# Editing a minibinder against the small subunit of 3-isopropylmalate dehydratase

The binder covers a largely nonpolar helical surface, with its flanking loops, near the C-terminus of the bacterial 3-isopropylmalate dehydratase small subunit. All structures and binding effects described here are computed predictions, not measurements.

Target sequence: MAQIEQITGTGIPVVGNDIDTDRIIPARFLKCVTFDGLGEQVFADDRAALNGDHPFDQPQYKSASILVVNRNFGCGSSREHAPQAIARWGIKAVLGESYAEIFFGNCVAIGIPCLTATAEVVNRAQAFLEANPTAEISLDLGAQTVTFGGETLAVTMPEGVRQAFLAGTWDACGQLVANAEAIRATAAQLPYVTW

Starting binder sequence: SYFEELFAIAVALLLKMIDIILNAKNPEEYQKIEFIFSKEIKELLLFVIQVQNGEIVTEEEKKKKEEEVSKTIISLIKKLKEYLQ

Predicted starting complex, target first:
């Protein structure tokens, strides 16, 4: 169940470069460590400023599972809460031009693939979603493609990360349990660790 | 040594996490555990495996790991306190 080969769903476009982690999840929401309710607060300040016109407030995108963004998404200060807020809202994958390194790594850690495409491909996907918000878009990690509106276009992902999603080795709980016998054996050799 | 103490603590915390994961009552609880703890689990598991494989050798490498791992341990302990309440 941890293997992620393809994500198909409707998409939600958030247009703009350099959307930082404060915009994704304002600092005032970072006090909870269990992330309960965090999805409701994604883009909270942008949404308030746009008074219902932000894509995350629009009913046609309510069930979207694929977020489509531009350059340097998730920049600024390191915040594991930003990928968590996106995931808890319902996003299962991101398509964008580029990502801040720490944001990308935090998405991988919770099983959210972030695929990269050219500006031309991303802009076409965003335009398609705006015109066809209920149409499906599909991200294929195995084939390294995005498919929408009858078009199939190239996407990329660092190879080690792509293999982790395809094999399911991104799954932290599953990897830990798979190593449980080895960890118990190690603990048995330590003078202070027998719980 | 401090490094060896952090290793022992990391192993102990991973055992606690194994117990929590194996006692998850349903798929929803399993996903909640993954969302809350995934970063710390991955970091500590990597650390333990690297130590077991002899991959952290120089004093400079050990010092770097001490700084990283201690932060991860503190974060995991805070999350565990809240999760178990």
């Amino acid at each position: 169940m941890a293997q992620i080969e393809q994500i198909t769903g409707t998409g939600i476009p958030v247009v703009g470069n350099d959307i930082d982690t404060d915009r994704i999840i304002p600092a005032r929401f970072l006090k909870c460590v269990t992330f309960d309710g965090l999805g409701e607060q994604v883009f909270a300040d942008d949404r308030a400023a746009l008074n219902g016109d932000h894509p995350f407030d629009q009913p046609q995108y309510k069930s979207a599972s694929i977020l489509v963004v531009n350059r340097n998404f998730g920049c600024g200060s390191s915040r594991e809460h930003a990928p968590q807020a996106i995931a808890r809202w319902g996003i299962k994958a991101v398509l964008g031009e580029s990502y801040a390194e720490i944001f990308f790594g935090n998405c991988v850690a919770i099983g959210i693939p972030c695929l990269t495409a050219t500006a031309e491909v991303v802009n076409r996907a965003q335009a398609f979603l705006e015109a066809n918000p209920t149409a499906e878009i599909s991200l294929d990690l195995g084939a390294q493609t995005v498919t929408f509106g009858g078009e199939t276009l190239a996407v990329t992902m660092p190879e080690g990360v792509r293999q982790a999603f395809l094999a399911g080795t991104w799954d932290a709980c599953g990897q830990l349990v798979a190593n449980a016998e080895a960890i118990r054996a190690t603990a048995a050799q330590l003078p202070y660790v027998t719980w | 040594s401090y490094f060896e103490e952090l290793f022992a603590i990391a192993v102990a915390l991973l055992l606690k996490m194994i117990d929590i994961i194996l006692n998850a009552k349903n798929p929803e609880e399993y996903q909640k555990i993954e969302f809350i703890f995934s970063k710390e689990i991955k970091e500590l598991l990597l650390f333990v495996i690297q130590v077991q494989n002899g991959e952290i050798v120089t004093e400079e490498e050990k010092k770097k790991k001490e700084e990283e791992v201690s932060k991860t341990i503190i974060s995991l302990i805070k999350k565990l306190k809240e999760y178990l309440q």

The binder has 85 residues in three helices. Helix 1 lays nonpolar side chains along target Leu176, Ile183, Ala187 and Leu190, while helix 2 meets the target segment from Trp170 to Gly174. Each mutant is built on and compared with the reference, the best design so far. Edits always name binder residues.

## The rim of the interface

L22E ranks level with the starting reference. The binder trades a nonpolar contact with target Val177 for a salt bridge to Arg184, and the two may offset each other. The edit is not kept.

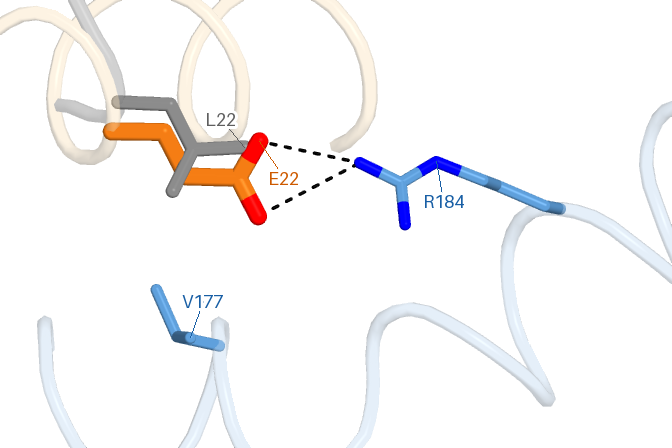
L22E beside target Val177 and Arg184, with the old side chain gray, the new one orange and target residues blue. The close-ups each come from a single predicted structure, whose polar contacts are dashed; the description keeps to bonds found in a majority of the models.

E82K leaves predicted affinity essentially unchanged and is set aside. Neither side chain at this helix 3 position holds a lasting target contact, which probably explains why charge reversal matters little.

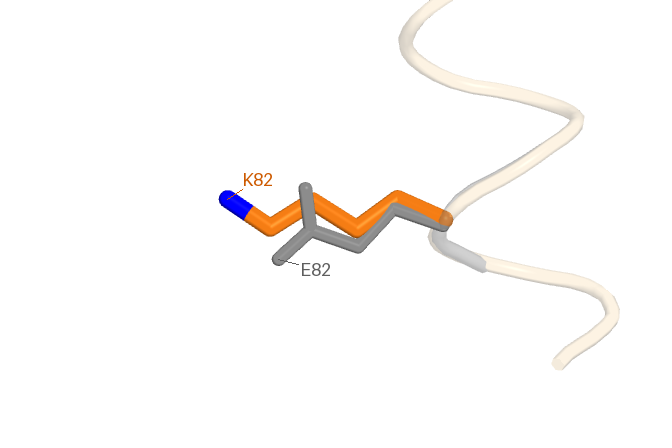
E82K, with the old binder overlaid on the new pose and no target residue near enough to draw.

I33M performs like the reference in silico and is not kept. Isoleucine and methionine both merely graze target Cys173.

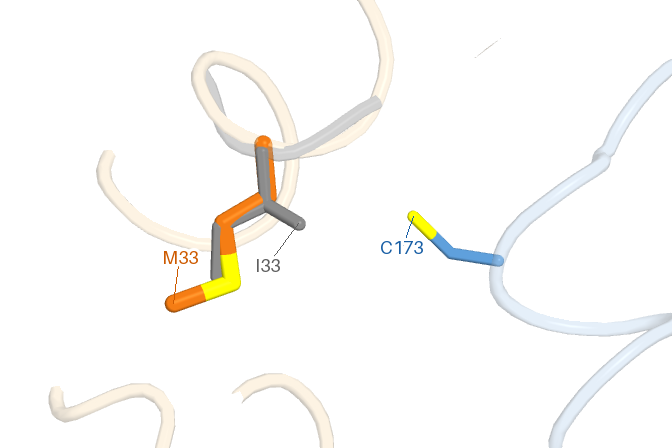
I33M near target Cys173, with the old binder overlaid on the new pose.

E82L also scores alongside the reference, so the starting design stays. Like the glutamate it replaces, leucine finds no steady partner on the target.

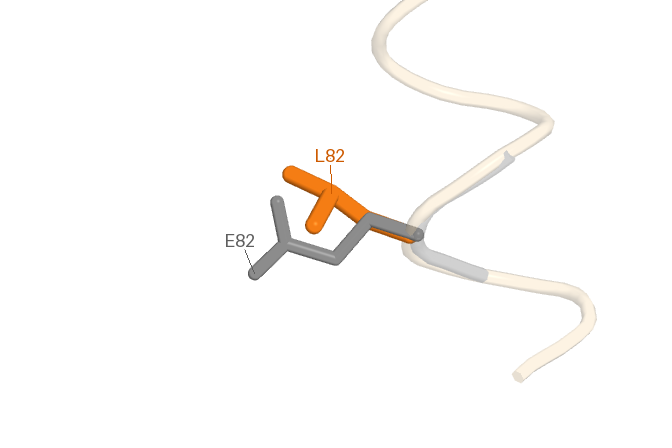
E82L, with the old binder overlaid on the new pose and no target residue in drawing range.

## Target Asp171 and the adjoining helix

S38N ranks higher and becomes the reference. Serine only brushes target Ala109 and Ala172, whereas asparagine rests against Ala172 and hydrogen-bonds to Asp171 and the backbones of Ala109 and Cys173. Its amide, both donor and acceptor, appears to tie two target segments together. Meanwhile binder Glu34 gives up its bonds to the target backbone, and binder Lys79 reaches target Val33.

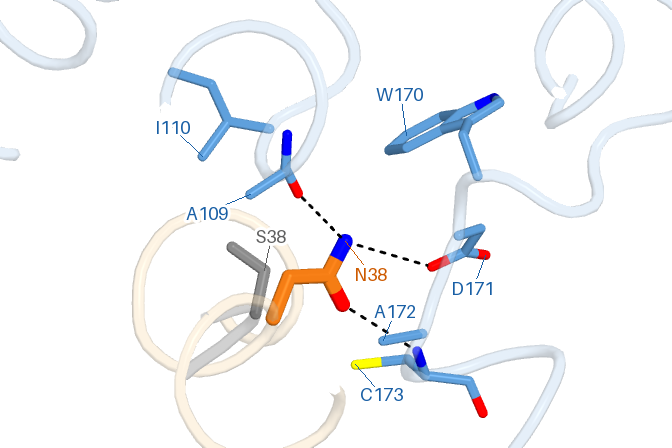
S38N among target Ala109, Ile110, Trp170, Asp171, Ala172 and Cys173.

With A12L+L14H, predicted affinity decreases sharply, and the pair is dropped. Binder position 12 skims target Val193 either way. Binder His14 keeps leucine's contact with target Leu176 but loses Ile183, and binder Asn38 loses its bond to target Asp171. A polar ring on a nonpolar patch is a plausible cause, although neither edit is tested alone.

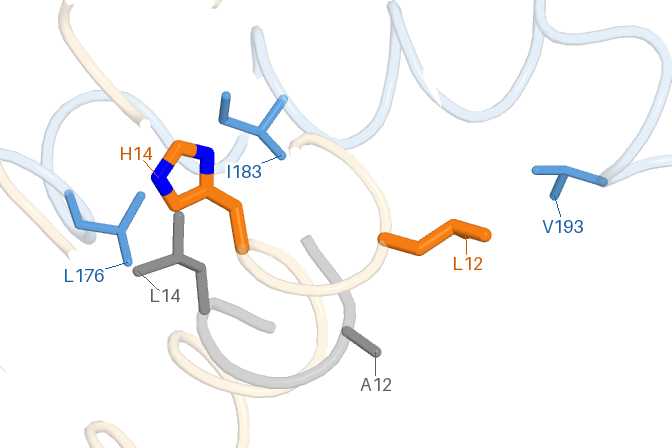
A12L+L14H with target Leu176, Ile183 and Val193.

E34Q makes the modelled interaction stronger and is carried forward with S38N. Glutamate places a negative charge near target Asp171. Glutamine keeps the contacts with target Asp171 and Cys173 and adds a hydrogen bond to the aspartate, so the gain likely comes from replacing repulsion with a donor of similar size.

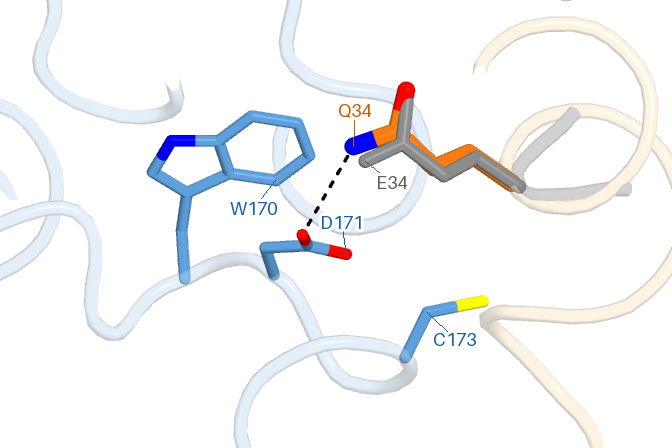
E34Q beside target Trp170, Asp171 and Cys173.

N38R scores far below the reference and is discarded. Arginine lies against target Ala109 but makes none of asparagine's hydrogen bonds, and the backbone of binder Phe35 loses its bond to target Gln84. The long side chain seems unable to place its donors where the compact amide does.

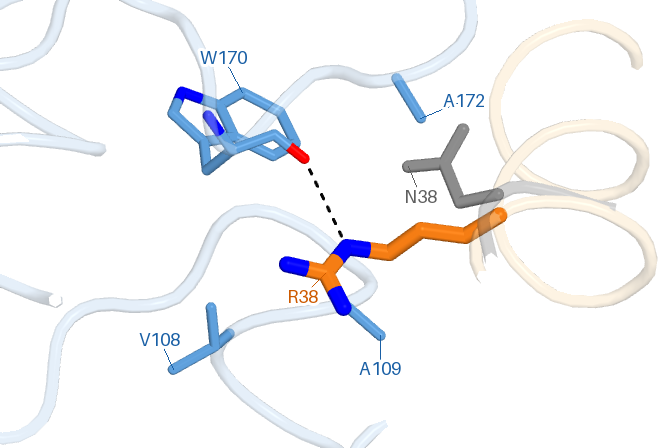
N38R with target Val108, Ala109, Trp170 and Ala172, the old binder overlaid on the new pose.

I18M+Q34N underperforms heavily in silico and is not kept. Binder Met18 covers the same target residues as isoleucine: Leu176, Ala180 and Ile183. Binder Asn34 still bonds to target Asp171 and adds bonds to the Ala172 and Cys173 backbones, while binder Asn38 loses its bonds to Asp171 and Cys173. The two amides may compete for partners, but methionine could also contribute.

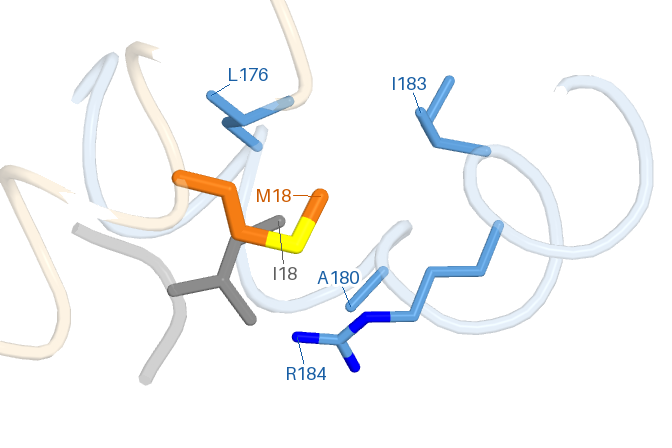
I18M against target Leu176, Ala180, Ile183 and Arg184.

## Along binder helix 2

L45Y leaves the ranking about where it is, and leucine stays. Leucine touches target Gln175 and Leu176; tyrosine leaves Gln175, reaches Ile183 and hydrogen-bonds to Asn179. The site apparently has room for a ring without rewarding it.

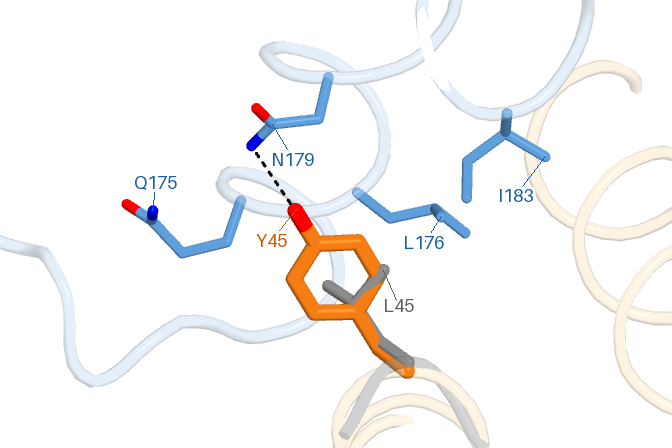
L45Y with target Gln175, Leu176, Asn179 and Ile183.

F35Y scores on a par with the reference and is not adopted. Both rings rest on target Ile110, and the bond to target Gln84 comes from the binder backbone, so the added hydroxyl has no evident role.

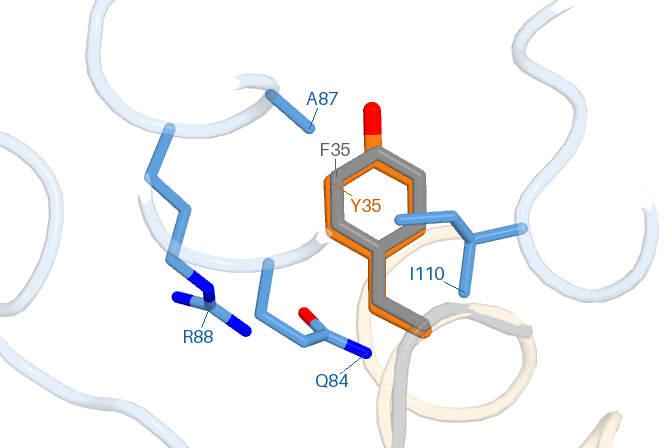
F35Y near target Gln84, Ala87, Arg88 and Ile110.

With N38K, the modelled interaction gets much weaker, so asparagine stays. Lysine loses the amide's hydrogen bonds and scarcely reaches target Ala172. The binder also shifts, separating its Phe35 from target Gln84 and Ile110, and its Ile36 from target Thr34. As with arginine, a positive charge seems no substitute for the amide's geometry, despite the nearby aspartate.

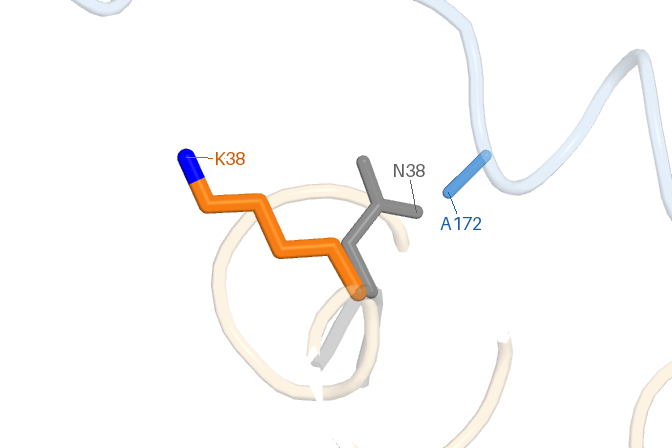
N38K near target Ala172, with the old binder overlaid on the new pose.

Q34Y+I36L ranks far lower and is dropped. Binder Tyr34 spreads onto target Ile110 and Trp170 and bonds to the backbones of Ala109 and Gly111, while binder Leu36 keeps target Thr34 and adds target Phe35. However, neither binder position 34 nor Asn38 now bonds to target Asp171, and binder Tyr30 loses its bond to the target Gly174 backbone. These losses may outweigh the broader contact, though the edits' effects cannot be separated.

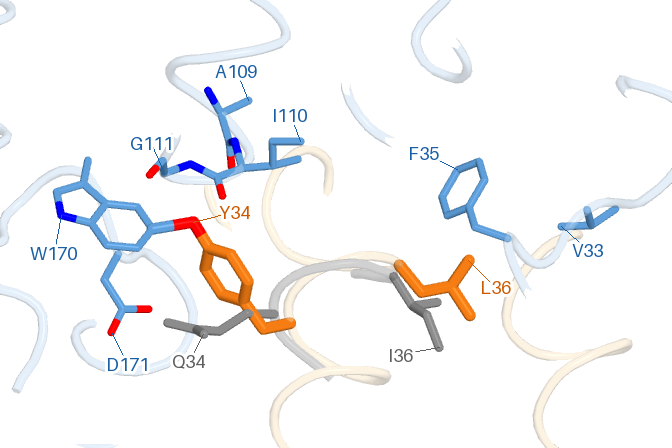
Q34Y+I36L among target Val33, Phe35, Ala109, Ile110, Gly111, Trp170 and Asp171.

After Q52N, predicted affinity holds steady and the reference stands. The shorter amide preserves glutamine's hydrogen bond to target Thr186, suggesting that either length serves.

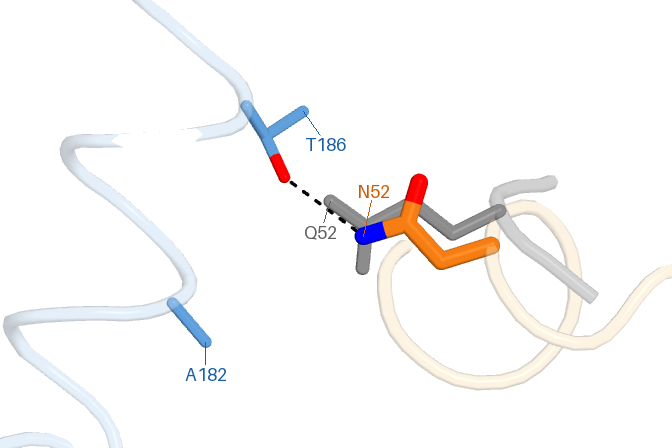
Q52N beside target Ala182 and Thr186.

M17I+N38E greatly underperforms the reference in silico and is discarded. Binder Ile17 settles against target Leu176, which methionine only grazes. Binder Glu38 still touches target Ala172 but loses asparagine's hydrogen bonds, and binder Gln34 loses its bond to target Asp171. A carboxylate lacks the amide's donor and may be repelled by that aspartate, although M17I cannot be excluded as a cause.

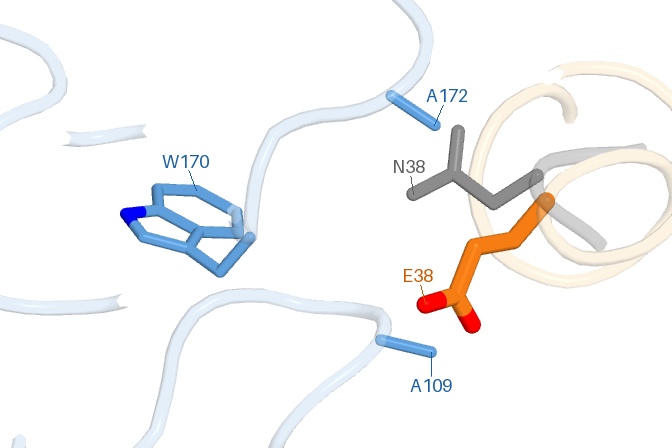
N38E with target Ala109, Trp170 and Ala172, the old binder overlaid on the new pose.

## The nonpolar face and the charged flank

I18F ranks about equal to the reference and is not kept. The ring retains target Leu176 and Ala180 and exchanges Ile183 for Val177 and Arg184. Binder Ile21 and Leu22 lose target Val177, and binder Leu15 loses target Ala187, so the extra bulk seems only to redistribute packing.

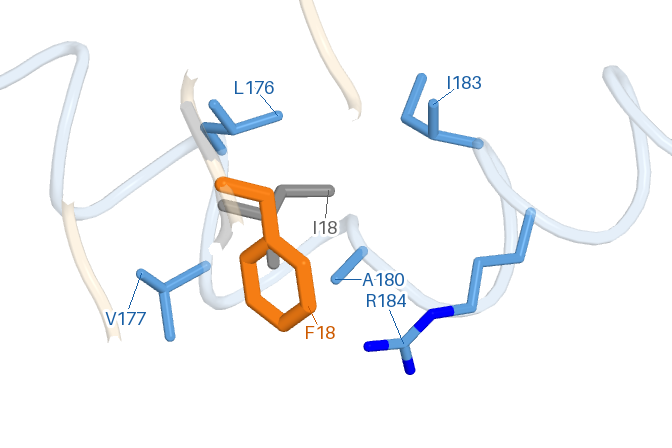
I18F against target Leu176, Val177, Ala180, Ile183 and Arg184.

L45F leaves the modelled interaction about as strong as before, and leucine again stays. Phenylalanine keeps target Gln175 and trades Leu176 for Asn179 and Ile183, apparently an even exchange, as with tyrosine.

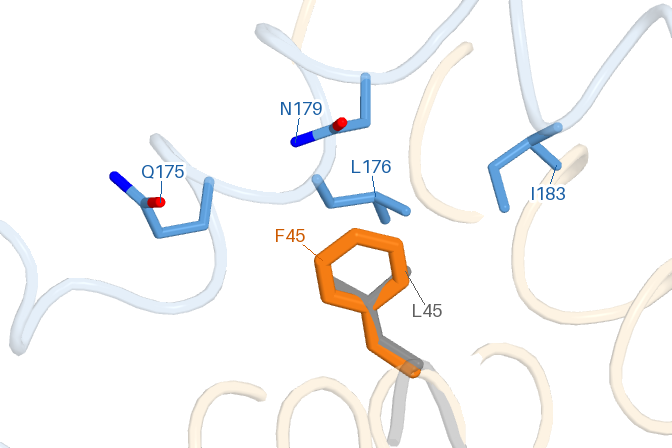
L45F with target Gln175, Leu176, Asn179 and Ile183.

K32E+I33M scores above the reference and replaces it. Binder Lys32 has only a glancing contact with target Asp36, whereas Glu32 forms a salt bridge with target Arg88, despite lying near the like-charged Asp36. Binder position 33 still hardly meets target Cys173, which binder Ile41 now contacts. Because I33M alone is neutral in the starting design, the salt bridge is the likelier source of the gain, though K32E is never tested alone.

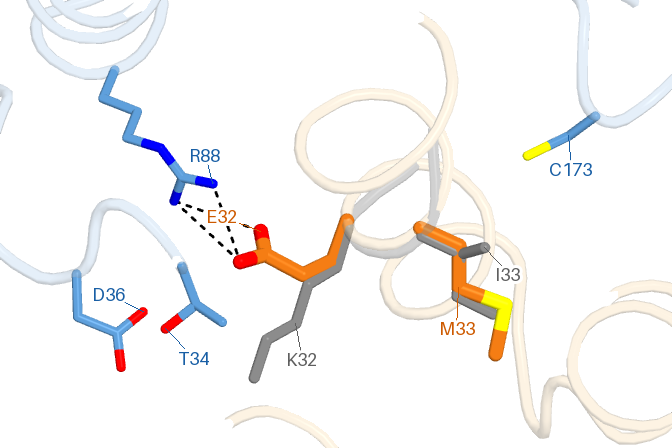
K32E+I33M with target Thr34, Asp36, Arg88 and Cys173.

## The interface as a whole

The best design carries K32E+I33M+E34Q+S38N. It ranks far higher than the starting design, and its interface is predicted with confidence.

Final binder sequence: SYFEELFAIAVALLLKMIDIILNAKNPEEYQEMQFIFNKEIKELLLFVIQVQNGEIVTEEEKKKKEEEVSKTIISLIKKLKEYLQ

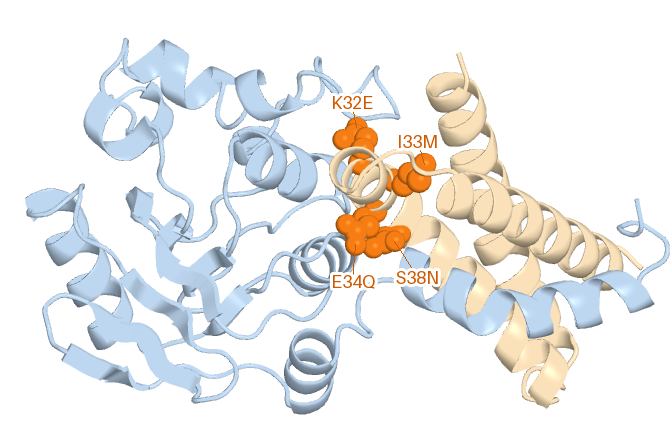
The final complex, with the target pale blue, the binder pale orange and side chains that differ from the start as orange spheres.

The predictions favor a nonpolar helix 1 face, with binder Phe7, Val11, Leu14, Leu15 and Ile18 covering the target from Leu176 to Leu190. Beside it they favor neutral hydrogen-bonding side chains around target Asp171: binder Tyr30, Gln34 and especially Asn38. Every mutant that ranks far lower loses the bond between binder position 38 and target Asp171. An acidic side chain at binder position 32, within reach of target Arg88, also appears useful.

Binder positions 18 and 45 accept aromatic rings, position 35 accepts tyrosine and position 52 accepts a shorter amide, all without predicted gain. The predictions disfavor long, charged side chains at binder position 38 and a negative charge at 34. On the weaker evidence of paired edits, they also argue against histidine at 14 and against either shortening or enlarging Gln34.